Tuning a nanobody against Hit family protein 1

The starting design was a nanobody modeled against Hit family protein 1 from Penicillium, lying across two helical stretches and nearby loops. All structures and effects on binding described here were computed, and none was measured. Residues are numbered sequentially along each chain, not by an antibody scheme.

Target, possibly one domain of the protein: MPLTPGHVLVAPRRHYEMLGDMGVQAGQEMGKWLPIISRVVTKTIFGEDPDRHWNVVQNNGARAAQVVPHVHFHIIPRPQTEGVHKPGFAMFGRGQRSELDDDEGEELSRAMRAELVQEIKRIHREEGIDLSADLVDRGKL

Starting nanobody: DVQLQESGGGLVQAGGSLRLSCAASGSTEPPLIWGWWRQAPGKEREFVARILLRKYIQLADSVKGRFTISIDSAENTLALQMNRLKPEDTAVYYCFALIDDEYWGQGTQVTVSS

Predicted complex (target, then binder):
Amino acid sequence: MPLTPGHVLVAPRRHYEMLGDMGVQAGQEMGKWLPIISRVVTKTIFGEDPDRHWNVVQNNGARAAQVVPHVHFHIIPRPQTEGVHKPGFAMFGRGQRSELDDDEGEELSRAMRAELVQEIKRIHREEGIDLSADLVDRGKL
Amino acid sequence: DVQLQESGGGLVQAGGSLRLSCAASGSTEPPLIWGWWRQAPGKEREFVARILLRKYIQLADSVKGRFTISIDSAENTLALQMNRLKPEDTAVYYCFALIDDEYWGQGTQVTVSS
Repeated sequence: MPLTPGHVLVAPRRHYEMLGDMGVQAGQEMGKWLPIISRVVTKTIFGEDPDRHWNVVQNNGARAAQVVPHVHFHIIPRPQTEGVHKPGFAMFGRGQRSELDDDEGEELSRAMRAELVQEIKRIHREEGIDLSADLVDRGKL
Repeated sequence: DVQLQESGGGLVQAGGSLRLSCAASGSTEPPLIWGWWRQAPGKEREFVARILLRKYIQLADSVKGRFTISIDSAENTLALQMNRLKPEDTAVYYCFALIDDEYWGQGTQVTVSS
């Protein structure tokens, strides 16, 4: 249930209640995926706009607003408000947030998955790391 | 297989208008992202305009107020209406679509004379 269009969750496959419960290897894996998913989300939402802003938020404990007792990272696009204009991008302007219906939410997810496939290809080509098997294991392809 | 075919390029005097079209064939799925990039001689390909999910429009700052992007769903074509053209708009214009993969057209030349 995204708070804004393009809001995604990234979570480890194994259960950890709080960030501090994760071992070094799980932390390294999460650290790998957070930049990748951030690039995919921001490219999909903002396209070629160089003014790309987003949050990565992870909460630990009820007083820190953790509702579900599992580690998960929120990646939250922050488009410009109406008071700070970038011509040609009005999708998420102040006071006129675009609410996605179920069909639009599914199409946006497909767009992000398609962009993820392209990013995995870019990483293989430019960094020499083949992550395509990880996509199959995650059941998103 | 997916093909994108641009049309509507040509020679026009500064201040004039052109309308580019891009016909998509070979896919029953509509593009998730559909847009226009351009490449001027000696320069990198640069973004011009796109539509996300057939609804959310983004234009490059350099063309805002002059260019309009739209989709004709009945004809499955993407259009770029270019008004008040300047010599700096001279470039090859490429249609781009993200469907299941990235697809590019062959490009159409736009030349704006002073």

Along one helical stretch, the binder's Leu32 in CDR1, Leu53 in CDR2 and Leu98 in CDR3 packed against the target from Glu107 to Glu115, flanked by salt bridges. At the other, the binder's Arg50 and Gln58 hydrogen-bonded to the target's backbone, while framework Trp37 and Phe47 rested on the target's Glu48. Each trial altered the template, meaning the best design so far, and changed residues are always the binder's.

In trial 1, Leu32 to Tyr was likely to be very detrimental to binding. The leucine had packed against the target's Arg110 and Ala111, whereas the variant had no reliable pose. The larger ring may have been hard to seat in this setting.

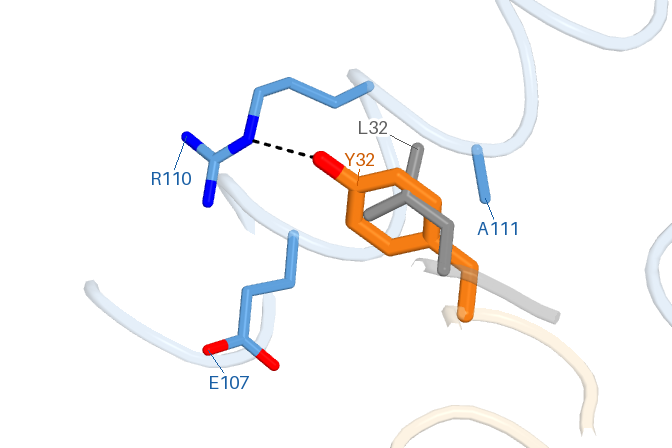
Leu32 to Tyr beside the target's Glu107, Arg110 and Ala111, with the old side chain gray, the new one orange and target residues blue. Here and below, any dashes link polar atoms that lie close in one sampled model; the text goes by what most predictions agree on, which may be fewer bonds.

In trial 2, Leu53 to Ile rendered the binder more potent in the prediction. Isoleucine kept leucine's contacts with the target's Glu107 and Leu108 and added Glu104, while the binder's Leu52 moved from the target's Met91 onto Thr44 and Leu108. Branching nearer the backbone probably fitted the helix better while keeping a nonpolar partner for Leu108. This variant became the template.

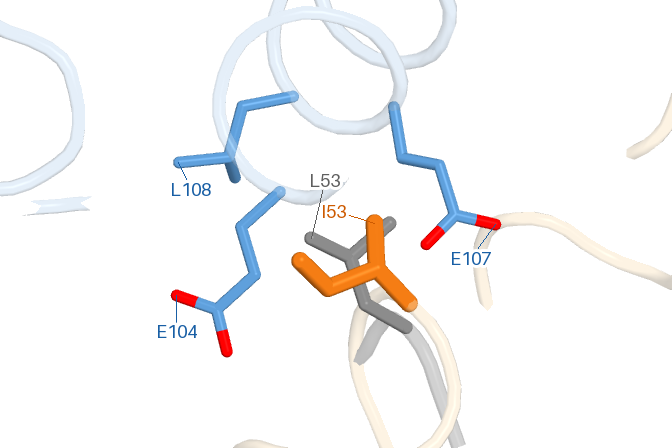
Leu53 to Ile beside the target's Glu104, Glu107 and Leu108.

Trial 3 combined Gln58 to Lys, Ile99 to Val and Glu102 to Lys, and the predicted outcome was a large loss of binding. In the template, Gln58 only grazed the target's Phe46 and Gly47, Ile99 brushed Ala114, and Glu102 lay against Gln118. The variant found no dependable pose, and no single change could be blamed from this trial.

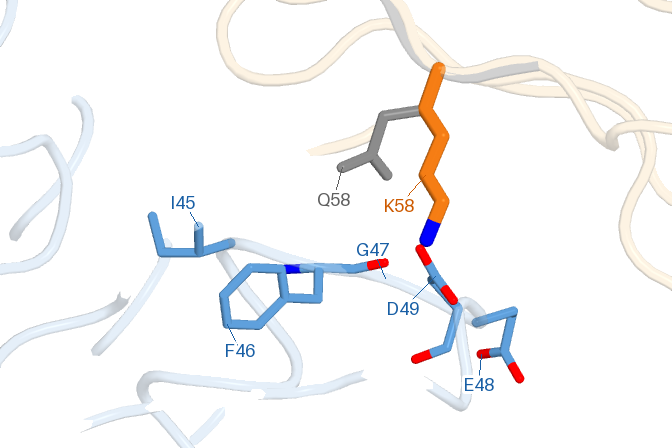
Gln58 to Lys, overlaid on the template's pose, near the target's Ile45 to Asp49.

In trial 4, Arg50 to Gln seemed strongly unfavorable to modeled binding. Arginine had hydrogen-bonded to the backbone of the target's Thr44 and Ile45, and with glutamine the placement became uncertain. Carbonyls exposed at the end of a helix suit a long, positively charged donor, which a shorter, neutral amide presumably could not replace.

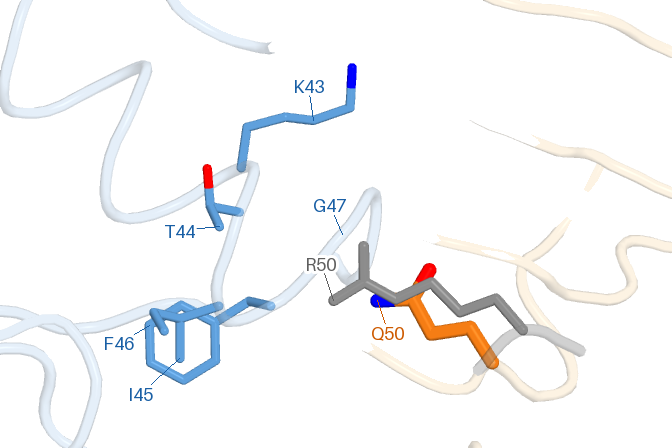
Arg50 to Gln near the target's Lys43 to Gly47.

Trial 5 retried Leu32 to Tyr, now alongside Ile53, and it was again expected to be very detrimental. Leucine's packing on the target's Arg110 and Ala111 gave way to no convincing pose, so Ile53 was not enough to accommodate the ring.

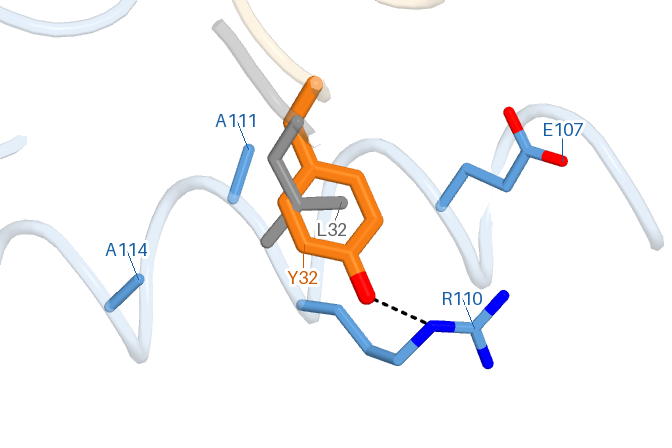
Leu32 to Tyr beside the target's Glu107, Arg110, Ala111 and Ala114.

In trial 6, Glu102 to Lys alone rendered the binder far less potent in the model. The glutamate had packed on the target's Gln118 close to the like-charged Glu115, so reversing the charge looked attractive, yet no stable pose emerged. The target's Lys43 and Lys121 also bordered this region and may have repelled a lysine. This change could have sufficed for the loss in trial 3.

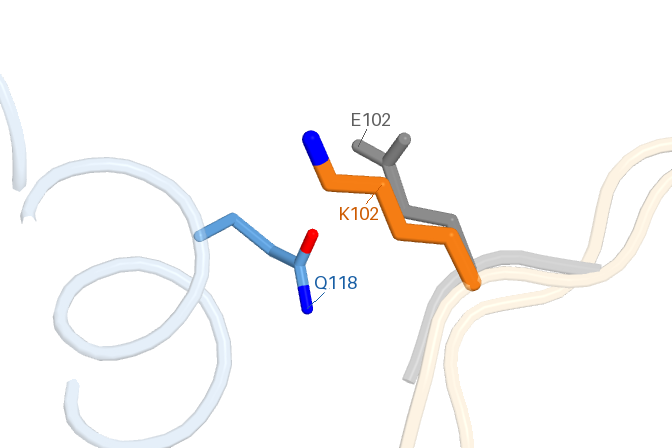
Glu102 to Lys, overlaid on the template's pose, beside the target's Gln118.

Trial 7 joined Leu32 to Pro, Gln58 to Lys and Ile99 to Val, and the computed outcome was a large loss of binding. The template's packing at 32 and light touches at 58 and 99 gave way to an unresolved pose. Proline might have distorted CDR1, but Lys58 was equally open to suspicion.

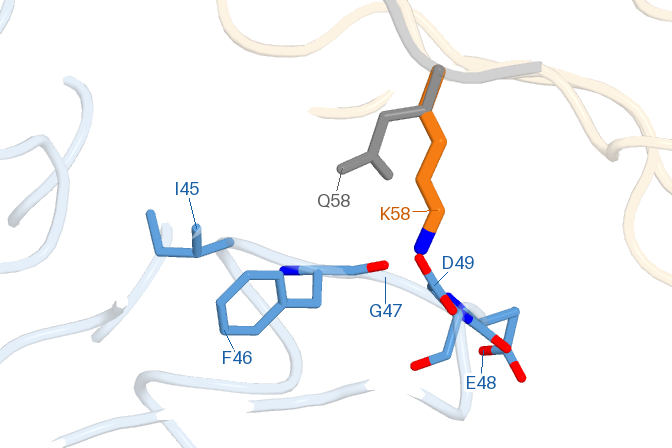
Gln58 to Lys, overlaid on the template's pose, near the target's Ile45 to Asp49.

In trial 8, Leu32 to Tyr, Gln58 to Asn and Ile99 to Val together seemed favorable to predicted binding. Tyrosine kept the contacts with the target's Arg110 and Ala111 and reached Ala114. Asn58 skimmed the target's Ile45 and Phe46, and Val99 still only brushed Ala114. The binder's Ile33 gained packing on the target's Glu115, as did Leu98 on Gln118.

Since Tyr32 alone had fared badly on the same template, its effect evidently depended on one or both companions. Perhaps the smaller side chains let the binder settle differently. All three changes entered the template.

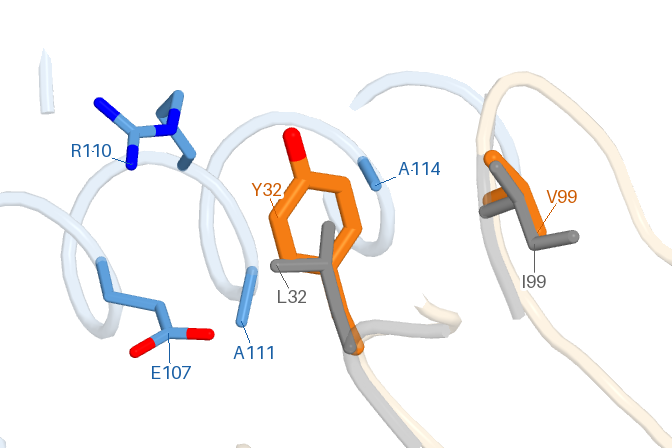
Leu32 to Tyr and Ile99 to Val with the target's Glu107, Arg110, Ala111 and Ala114.

In trial 9, Leu52 to Pro was likely to be highly detrimental to binding. Leucine had spanned the target's Thr44 and Leu108, linking both helical stretches, and the variant could not be placed with confidence. Proline probably lacked that reach and may also have strained CDR2.

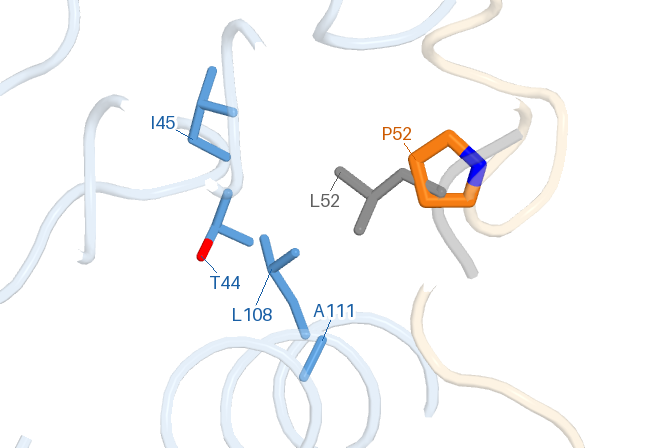
Leu52 to Pro, overlaid on the template's pose, near the target's Thr44, Ile45, Leu108 and Ala111.

In trial 10, Tyr32 to Arg, Tyr56 to Arg and Leu98 to Val rendered the binder much less potent in the prediction. Tyr32 and Leu98 had covered the target's helix from Arg110 to Gln118, while Tyr56 had packed on its Phe92 and Glu104 and hydrogen-bonded to the latter. No credible pose remained. Losing so much packing surface was a plausible cause, though the separate effects were unknown.

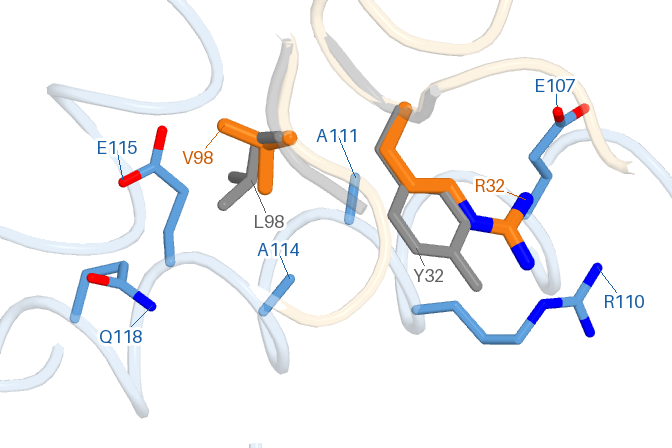
Tyr32 to Arg and Leu98 to Val, overlaid on the template's pose, along the target's Glu107, Arg110, Ala111, Ala114, Glu115 and Gln118.

In trial 11, the modeled outcome of Ile53 to Asp was a large loss of binding. Isoleucine had packed on the target's Glu107 and Leu108, and aspartate left the pose undefined. It likely removed nonpolar cover from Leu108 while bringing a negative charge close to Glu104 and Glu107.

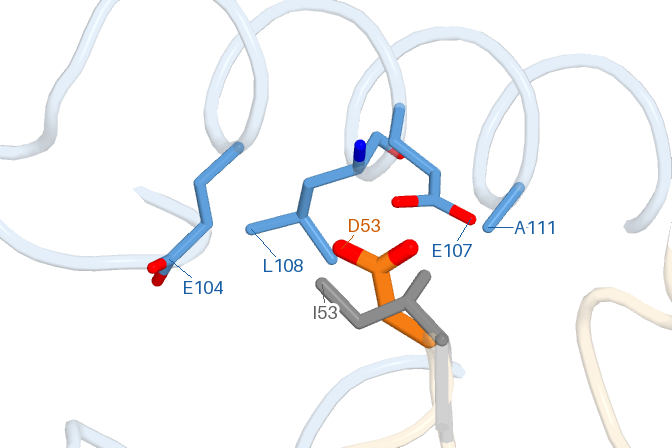
Ile53 to Asp, overlaid on the template's pose, near the target's Glu104, Glu107, Leu108 and Ala111.

In trial 12, Leu52 to Val seemed unfavorable to predicted binding. Valine scarcely reached the target's Thr44 and Leu108, where leucine had packed. The binder's Tyr32 lost the target's Ala114, and Tyr56 traded Phe92 for Pro5. New hydrogen bonds from the binder's Arg50 and Asn58 to the target's backbone did not compensate. As with proline, the side chain appeared too short.

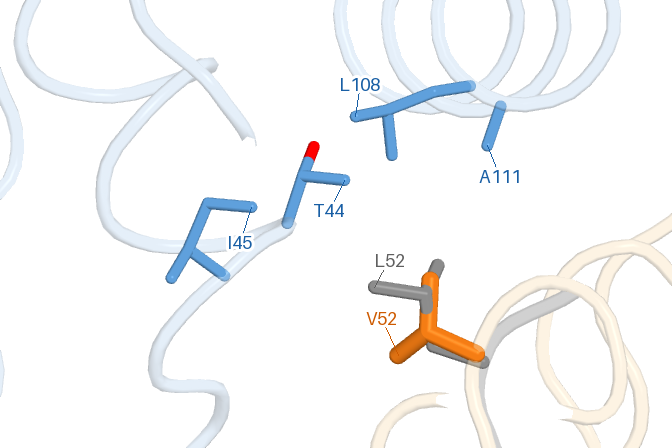
Leu52 to Val near the target's Thr44, Ile45, Leu108 and Ala111.

In trial 13, Pro31 to Ile was predicted to be beneficial for binding. Neither residue touched the target steadily. The binder's Tyr32 shifted from the target's Ala111 and Ala114 toward Glu107, Ile33 picked up Ala111, and Asp101 lost its hydrogen bond to Gln118. These exchanges did not clearly explain the gain, though removing proline may have let CDR1 relax. Ile31 joined the template.

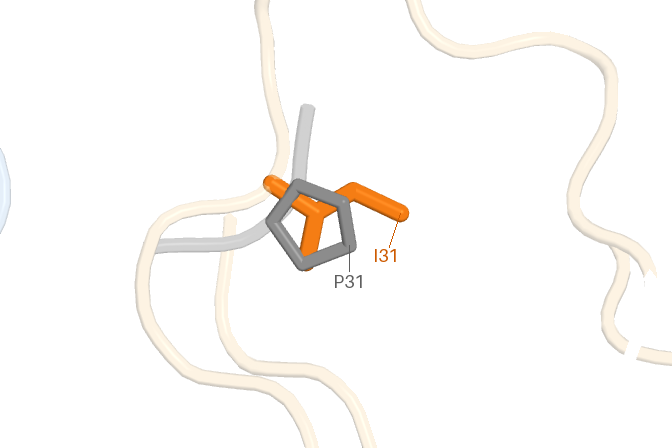
Pro31 to Ile, with no target residue close enough to be drawn.

In trial 14, Arg50 to Glu, Asp100 to His and Glu102 to Tyr rendered the binder far less potent in the model. Arg50 had bonded to the target's backbone, while Asp100 grazed its Gln118 and Glu102 packed there. The variant had no trustworthy pose. Given trial 4, a carboxylate facing backbone carbonyls was a likely contributor, but it was not tested alone.

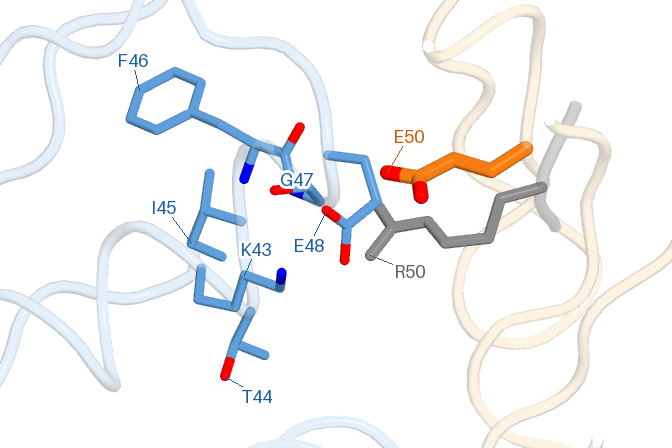
Arg50 to Glu near the target's Lys43 to Glu48.

In trial 15, the predicted outcome of Leu98 to Phe was a large loss of binding. Like leucine, the ring packed on the target's Ala114, Glu115 and Gln118. However, the binder's Ile33 lost the target's Ala111 and Glu115, and Asp101 lost its salt bridge to Lys121. The extra bulk may have displaced these neighbors, outweighing new contacts from the binder's Tyr32 and Asp100.

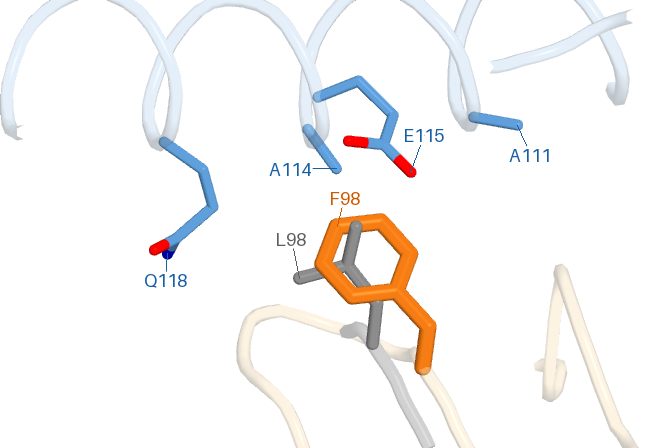
Leu98 to Phe beside the target's Ala111, Ala114, Glu115 and Gln118.

In trial 16, Leu98 to His seemed strongly unfavorable to computed binding. Histidine kept packing on the target's Ala114 and Glu115 and hydrogen-bonded to Glu115 and the Ala114 backbone, but no longer packed on Gln118. The binder's Ile33 again lost Ala111 and Glu115, suggesting that a ring here, polar or not, disturbed the neighboring fit.

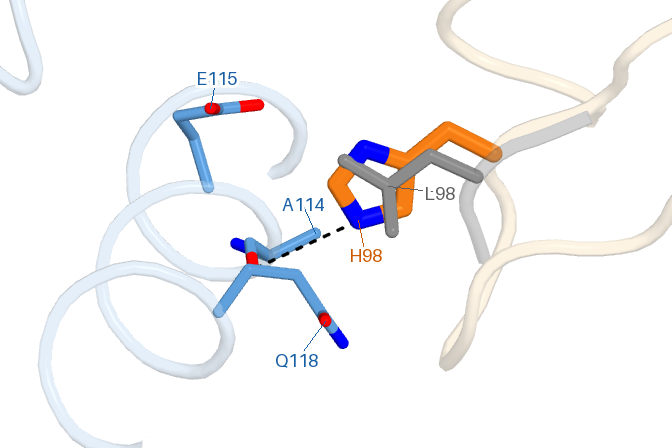
Leu98 to His beside the target's Ala114, Glu115 and Gln118.

The best design overall came from trial 13 and carried Ile31, Tyr32, Ile53, Asn58 and Val99. It had a confidently modeled interface and was predicted to bind far better than the start.

Final nanobody: DVQLQESGGGLVQAGGSLRLSCAASGSTEPIYIWGWWRQAPGKEREFVARILIRKYINLADSVKGRFTISIDSAENTLALQMNRLKPEDTAVYYCFALVDDEYWGQGTQVTVSS

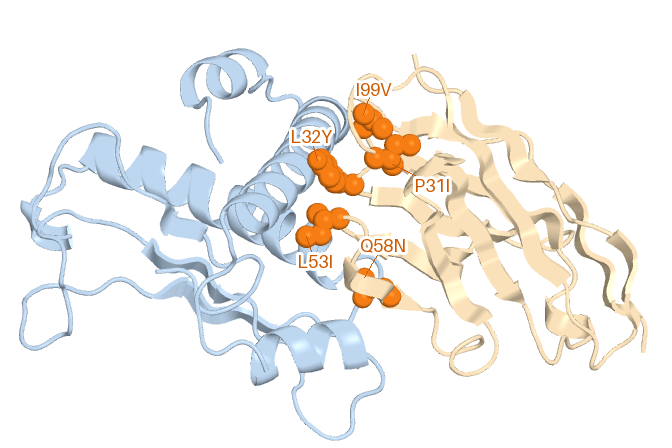
The whole final complex, with the target pale blue, the binder pale orange and the side chains that differ from the start as orange spheres.

Against this target, the predictions favored closely fitted aliphatic side chains on the binder: Leu52 reaching the target's Thr44, Ile45 and Leu108, Ile53 against Glu104, Glu107 and Leu108, and Leu98 with Ile33 covering Ala111 to Gln118. They favored Arg50 facing the target's backbone, isoleucine over proline at 31, and Tyr32 only when accompanied by Asn58 and Val99. The binder's Lys55 and Asp101 kept salt bridges to the target's Glu104 and Lys121, although neither was varied. The predictions argued against shortening the side chain at 50 or 52, an acid at 53, a ring at 98 and lysine at 102, and against trading well-fitted packing for extra hydrogen bonds.